# Designing a minibinder for a bacterial DUF669 domain-containing protein

Target, a bacterial DUF669 domain-containing protein: MDLEQYGGLEVSQEDEQIAPGKYVMQYLEETEIRNDSGWIGCRMTFQIQGPKHQGRLVSGLFTVANPNSPKSVEIGKTELSALASSCGLTELKNTEQLKGIRFNGVVKINDNGYAELDPAYGKNFSRCEQGESILPKEEVAEPKPIEVDPLDSEEIPF

Starting binder: SRELARRKKARFRELAGPDSADLQGMAKAFDDVVDQAPGDEEKVIDLFDSFQRQLEALIKAENQ

Modelled complex:
Amino acid sequence: MDLEQYGGLEVSQEDEQIAPGKYVMQYLEETEIRNDSGWIGCRMTFQIQGPKHQGRLVSGLFTVANPNSPKSVEIGKTELSALASSCGLTELKNTEQLKGIRFNGVVKINDNGYAELDPAYGKNFSRCEQGESILPKEEVAEPKPIEVDPLDSEEIPF
Amino acid sequence: SRELARRKKARFRELAGPDSADLQGMAKAFDDVVDQAPGDEEKVIDLFDSFQRQLEALIKAENQ
């Protein structure tokens, strides 16, 4: 019997869709997107660390400015705040602070059949417990005590 | 494909409807961003999916 005809025991690679569920992820990069109406979006790319689909990418778009929809900004900032908290940060002044930190995120399948990040208003971000169980990593104190610059990121000229 | 991207854009505007300023604000943001990326259909589809999630979150928030 050709096991490939029954989905084989997938060596998850190129075309296997990411199953919905909870994954350990880490932030990789972002792209700022903006338009002429004053909307600014932060499109973040995350890499799945496991338990399955290690190395696969998912993205999320967060509205950080929109004069025509204050509620969309509230949602975007709430989700980014929850992401930062899931990474152990008390404040997010620069997205570089997210690099190298694992967190739990949730993936869902959208109406078009693609896997996408599902922040659920921030409810689907949580601290990654796997890293804490490996070794006492407390000797790696918070990478930096809060080195808070008076952040002026709200001054972004659209 | 390019035609798929155009259909998704039209569906997004139709879903936003006229009844909410926040939904209209996001529909405008989507339209303006898509217009800045002509000929890149994969990018338009990716943007549609991203904006659709935000639109759904806004609808849920307004129903609460």

All structures and binding effects described here are computed predictions, not experimental findings.

1. What does A29Y do in the binder's second helix? Predicted binding is weaker. Ala29 rests against the target's Trp39, and its backbone hydrogen-bonds to the target's Asn35. With tyrosine, the complex cannot be modelled reliably. A plausible reading is that the helix lies too close to the target here to make room for an aromatic ring.

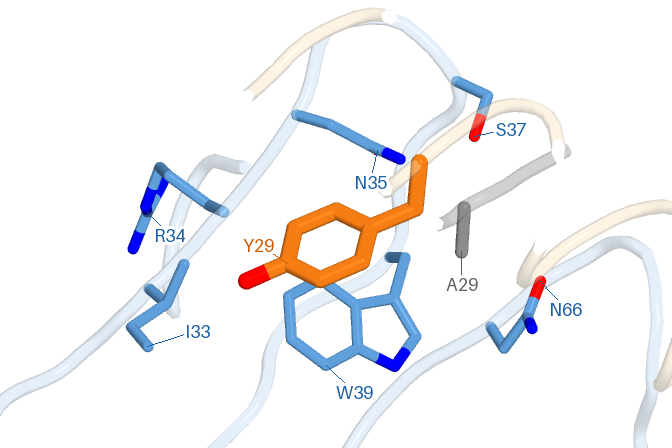
A29Y overlaid on the earlier pose near the target's Asn35 and Trp39, with the old side chain gray, the new one orange and target residues blue. Each close-up shows one of several predicted models, with close polar atoms joined by dashes; some don't hold up in repeat predictions, and the text doesn't count them.

2. How does F51I fare in the third helix? The calculation disfavors it. The binder's Phe51 lies against a hydrophobic patch formed by the target's Trp39 and Leu61, while the variant has no dependable binding geometry. Isoleucine is also hydrophobic, but it probably lacks the reach and flat face needed to cover this patch.

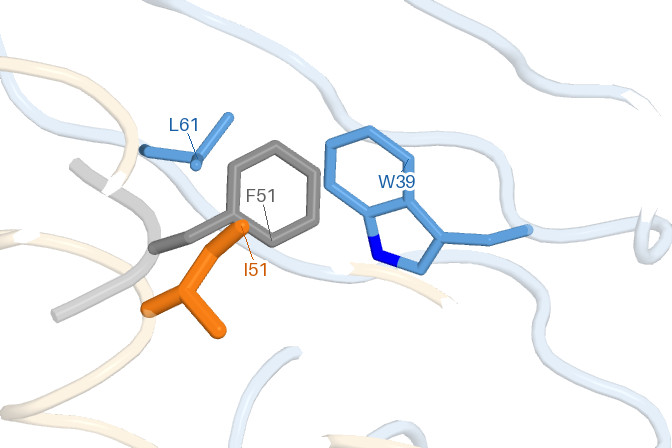
F51I beside the target's Trp39 and Leu61.

3. What happens with K8R, in the first helix? Predicted affinity decreases. The binder's Lys8 donates a hydrogen bond to the target's Asn112. Arginine keeps the charge and could in principle do the same, yet the variant's placement is uncertain, and the contacts offer no clear reason.

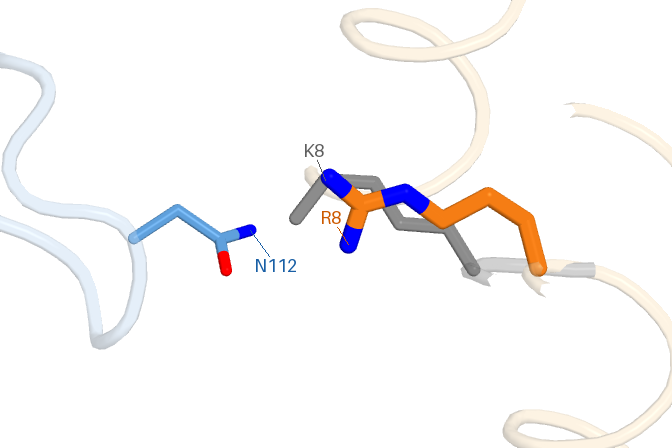
K8R overlaid on the earlier pose, with the target's Asn112.

4. And the opposite exchange, R53K, in the third helix? This variant ranks worse. The binder's Arg53 forms a salt bridge with the target's Glu79, hydrogen-bonds to the backbone of Leu61 and leans on Pro119. The lysine variant yields no trustworthy pose. Arginine's broad guanidinium group can engage several partners at once, which lysine's compact amine probably cannot match here.

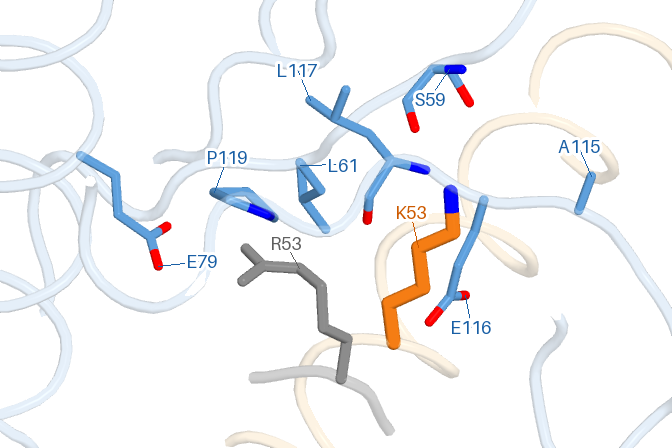
R53K overlaid on the earlier pose, among target residues including Leu61, Glu79 and Pro119.

5. What does F51N make of the binder's position 51? It is expected to reduce affinity. A small polar amide replaces the ring that covers the target's Trp39 and Leu61, and the model cannot settle on a binding mode. Together with the isoleucine result, this suggests that the patch needs a large, preferably aromatic partner.

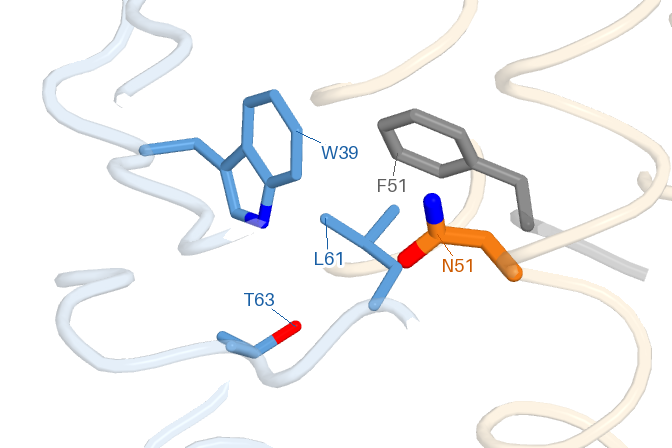
F51N with the target's Trp39, Leu61 and Thr63.

6. What is the effect of K28P in the second helix? Predicted binding weakens. The binder's Lys28 sits against the target's Ser37, and the variant cannot be placed with confidence. Proline lacks the backbone NH that a helix uses for hydrogen bonding, so a distorted helix may matter more than the missing lysine.

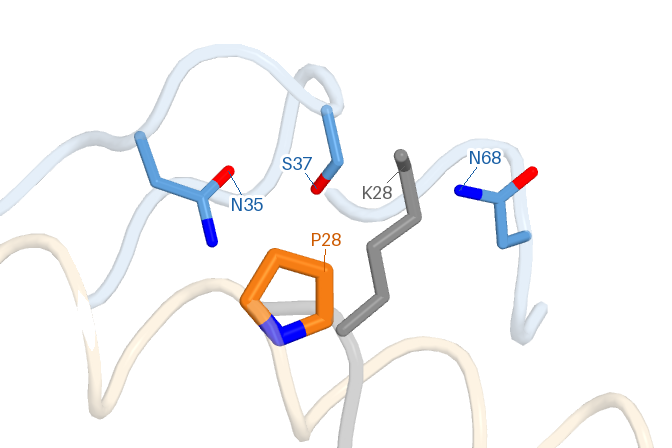
K28P near the target's Asn35, Ser37 and Asn68.

7. How does a charge reversal, D46K, play out in the third helix? The replacement is disfavored by the calculation. The binder's Asp46 makes a salt bridge with the target's Arg43. The variant's geometry is unresolved, but lysine would be expected to turn that attraction into repulsion.

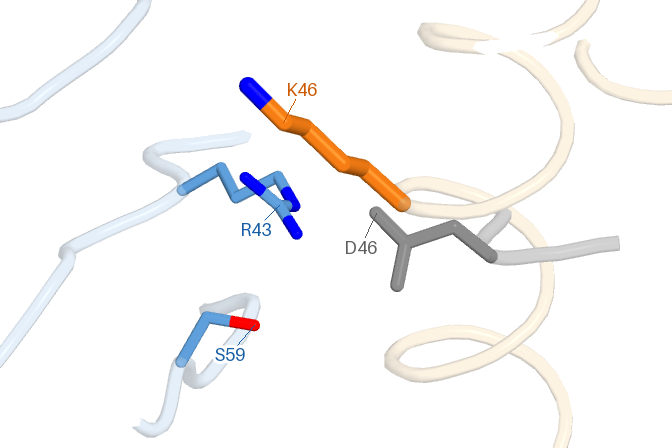
D46K overlaid on the earlier pose, with the target's Arg43 and Ser59.

8. What comes of L58I, late in the third helix? Predicted affinity increases, and this variant becomes the working design. Like leucine, the binder's Ile58 nestles against Lys71, Ser72 and Ile75 on a target helix. The differences appear elsewhere: the binder's Gln36 gains hydrogen bonds to the target backbone at Arg34 and Asp36, its Met26 reaches the target's Ser69, and its Val33 leaves the target's Ile33. Isoleucine's different branching may let the binder seat itself a little differently.

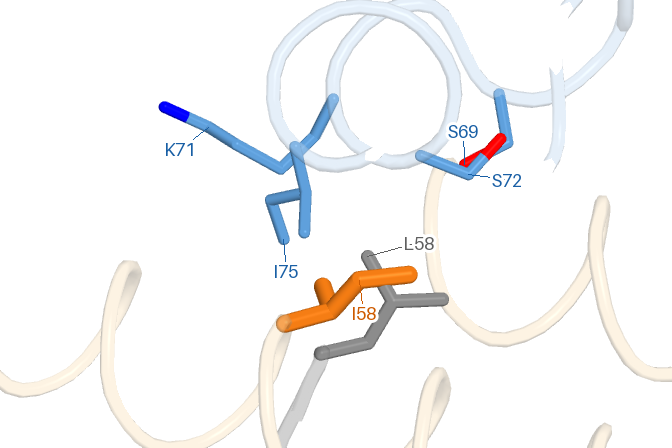
L58I with the target's Ser69, Lys71, Ser72 and Ile75.

9. How does D22H perform in the second helix? Predicted binding is much weaker. The binder's Asp22 fits against the target's Ser69 and Lys71, hydrogen-bonding to the serine and to the lysine's backbone. With histidine, no reliable complex emerges. A target helix begins here, and a small carboxylate suits the exposed backbone NH groups at a helix start, probably far better than a bulkier, mostly neutral ring.

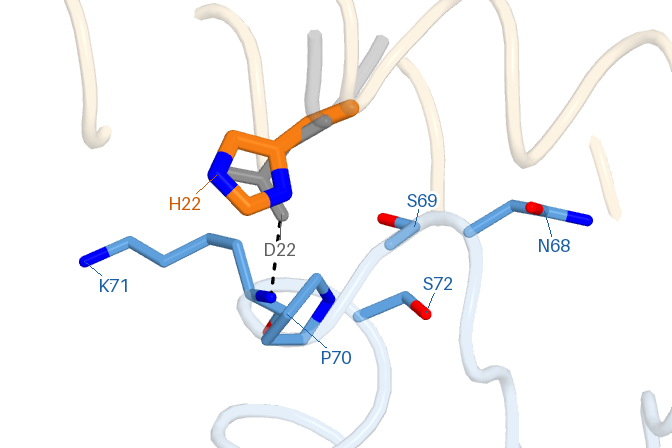
D22H beside the target's Asn68 through Ser72.

10. What does M26L bring to the same helix? It is expected to enhance affinity greatly, and it joins L58I in the working design. The binder's Met26 presses against the target's Ser69 and Ser72, whereas Leu26 only grazes these and Thr63 and Asn66. Elsewhere, the binder's Glu56 gains a salt bridge to the target's Lys108, though it also nears the like-charged Asp111. The binder's Gln36 loses its contact with the target's Asn35 and its bond to the Asp36 backbone. These mixed changes do not readily explain so large a gain, but the shorter, less flexible leucine may be easier to accommodate.

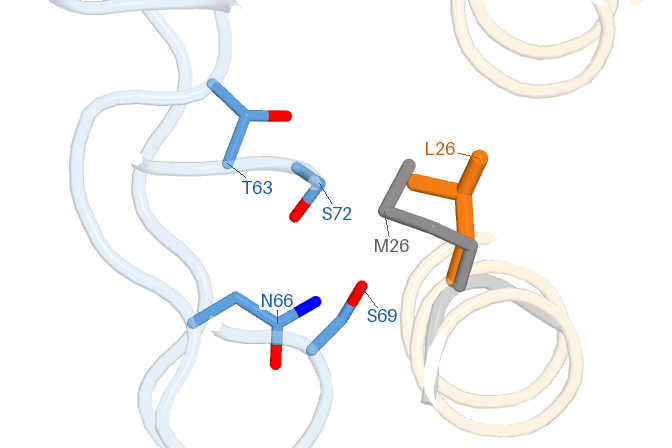
M26L among the target's Thr63, Asn66, Ser69 and Ser72.

11. What follows from A61N, near the binder's C-terminus? The variant ranks far worse. Ala61 only brushes the target's Lys71 and Ile75, while Asn61 hydrogen-bonds to the target's Lys71 and Tyr121 and rests against the tyrosine. The added contacts do not account for the outcome. Asparagine favors helices less than alanine and is costly to strip of water, either of which might outweigh its new bonds.

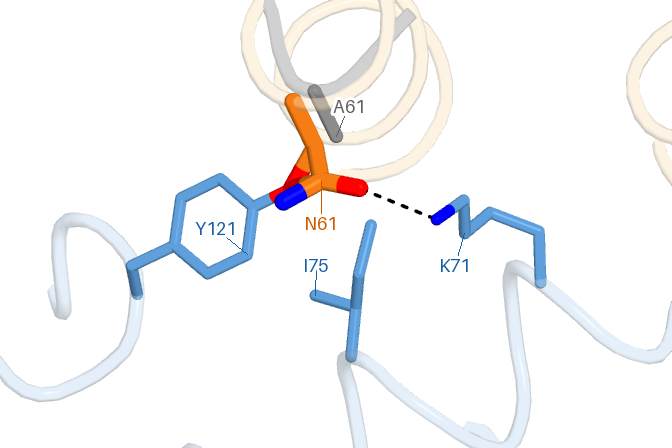
A61N with the target's Lys71, Ile75 and Tyr121.

12. What about F48V, in the third helix? Predicted affinity drops sharply. The binder's Phe48 makes only glancing contact with the target's Asn112, yet the valine variant has no convincing pose. So light a contact hardly explains the loss. The ring may instead support the binder's own helical bundle.

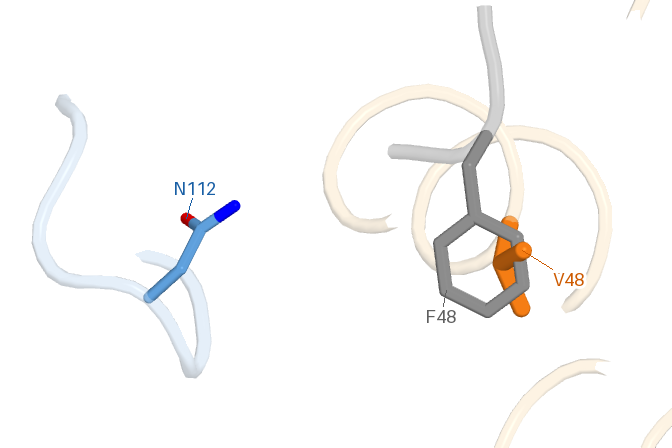
F48V near the target's Asn112.

13. How does F48L compare with the working design? The calculation strongly disfavors it. Leucine is larger than valine and better suited to a helix, but the binder's placement is again uncertain, so nothing can be said of the faint contact with the target's Asn112. Both results are consistent with a structural role that needs phenylalanine's size or shape.

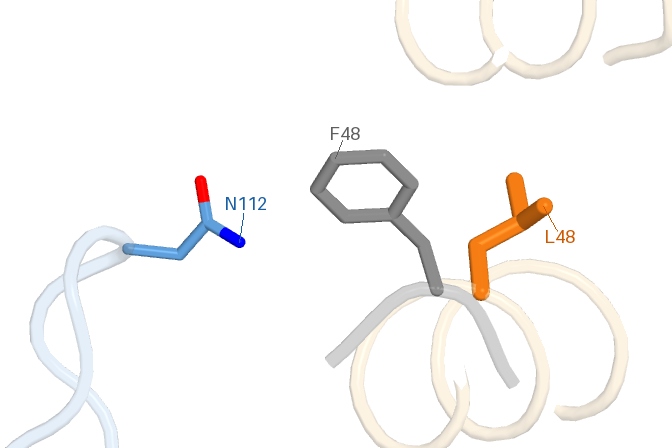
F48L overlaid on the earlier pose, with the target's Asn112.

14. What does D46Q do at the binder's position 46? Predicted binding is weaker. The salt bridge from Asp46 to the target's Arg43 gives way to a marginal touch from glutamine. Since neutral and positive replacements both fall short, the negative charge itself appears to matter.

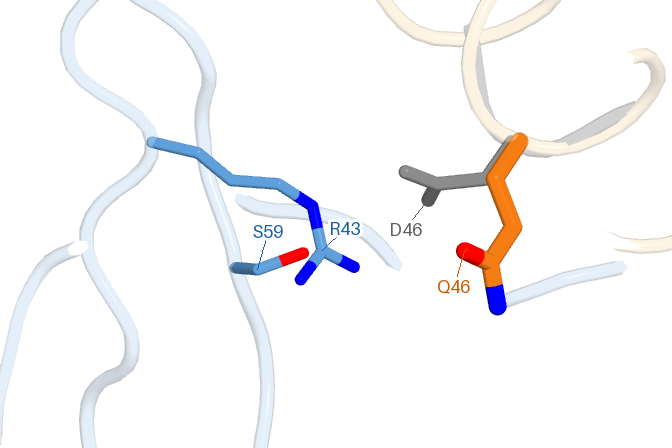
D46Q with the target's Arg43 and Ser59.

15. What happens with G39D, in the loop between the binder's second and third helices? This variant ranks better and becomes the working design. Neither glycine nor aspartate keeps up any contact with the target, so the interface gives no explanation. Aspartate might stiffen the loop or shift the binder's overall charge helpfully.

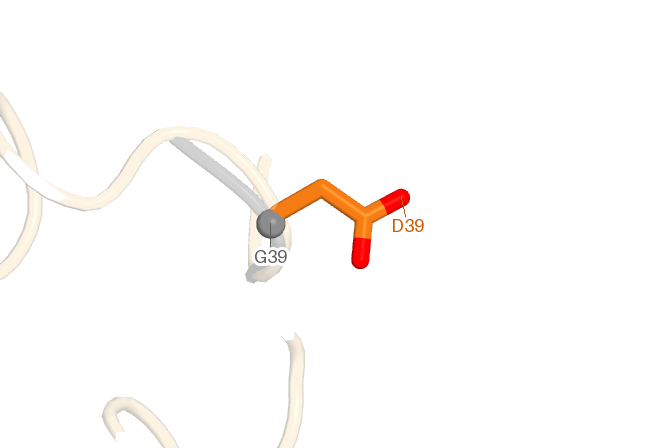
G39D, with no target residue close enough to be drawn.

16. Where does K60R, late in the third helix, leave the design? Predicted affinity is essentially unchanged, and the working design keeps Lys60. Neither side chain engages the target consistently, which fits an exposed position that tolerates either base. The binder's Gln52 loses its hydrogen bond to the target's Asp111, at no evident net cost.

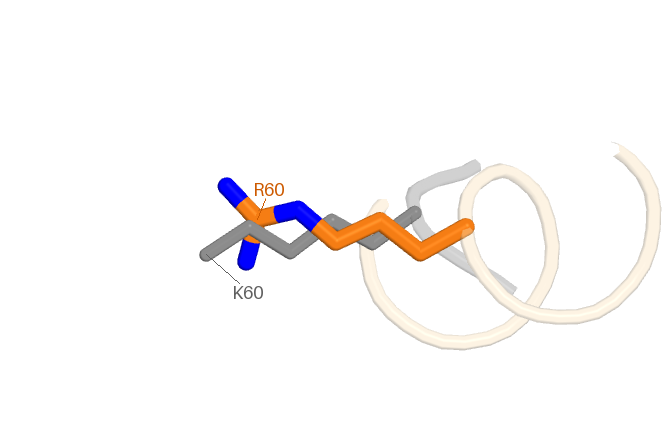
K60R, with no target residue near enough to be shown.

17. What does L26M, a return to the starting residue, do now? It is expected to reduce affinity substantially. The binder's Leu26 skims the target's Thr63, Asn66, Ser69 and Ser72, while methionine settles against Ser72. The preference for leucine thus holds with G39D present, again suggesting that fit matters more here than firm contact.

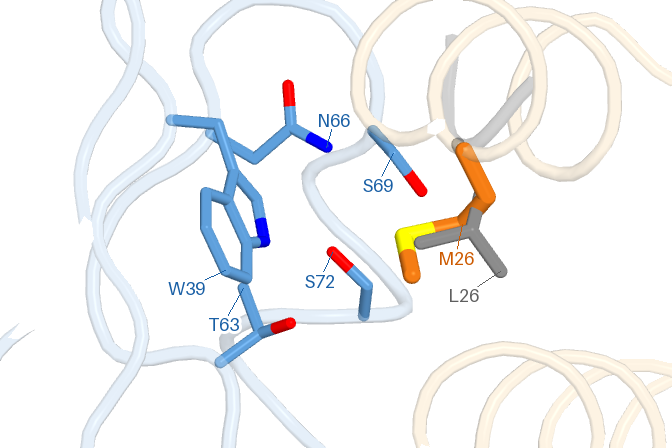
L26M with the target's Trp39, Thr63, Asn66, Ser69 and Ser72.

18. What is the effect of S50G in the third helix? Predicted binding is stronger, and the replacement is kept. The binder's Ser50 lies against the target's Leu61, which Gly50 scarcely reaches. The binder's Gln54 gains a hydrogen bond to the Leu61 backbone, while its Asp49 comes near the target's like-charged Glu116. Glycine usually destabilizes a helix, but removing the side chain may let this one sit closer to the target's strand.

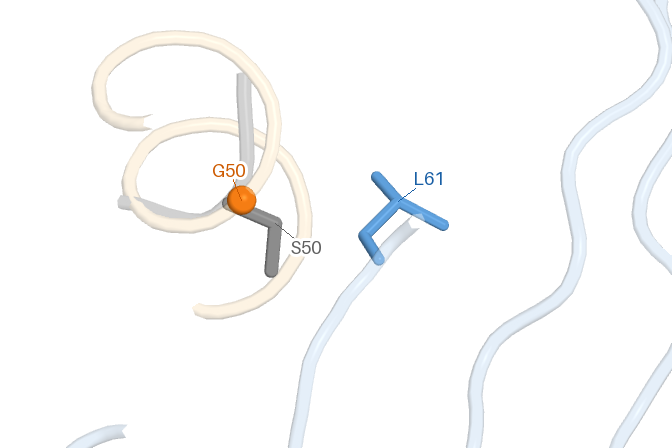
S50G beside the target's Leu61.

The best design overall carries M26L+G39D+S50G+L58I. It ranks far better than the starting binder, and its interface is predicted with confidence.

Final binder: SRELARRKKARFRELAGPDSADLQGLAKAFDDVVDQAPDDEEKVIDLFDGFQRQLEAIIKAENQ

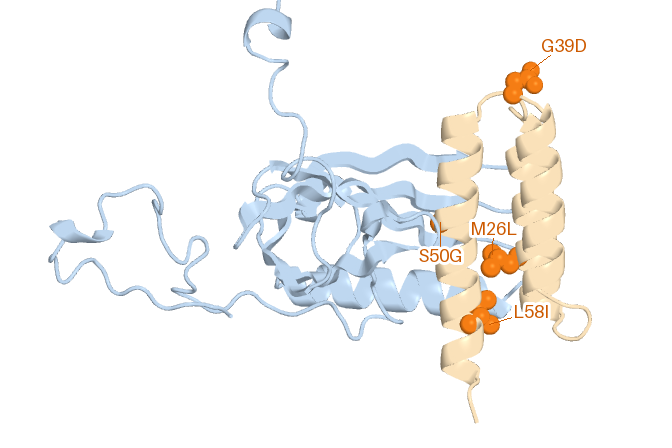
The final complex, with the target pale blue, the binder pale orange and side chains that differ from the start as orange spheres.

The predictions favor a binder that meets this target with its second and third helices. For the target's Trp39 and Leu61, they favor an aromatic Phe51, flanked by a small Ala29 and by Gly50. Ile58 suits the target helix bearing Lys71, Ser72 and Ile75, and leucine is strongly preferred to methionine at binder position 26.

The favored polar anchors on the binder are Asp22 at the target's Ser69 and Lys71, Asp46 opposite Arg43, and Arg53 reaching both Glu79 and the Leu61 backbone. The binder's Gln54 and Glu56 add modelled bonds to the target's Thr63 and Lys108, respectively, though neither position was varied. At binder positions with little or no target contact in the final model, the calculation prefers Lys8, Asp39 and Phe48.

The predictions argue against bulk at binder position 29, proline at 28, histidine at 22, asparagine at 61, lysine at 53, loss of the negative charge at 46, and smaller side chains in place of Phe48 or Phe51. They favor a good fit around the existing anchors over simply adding contacts.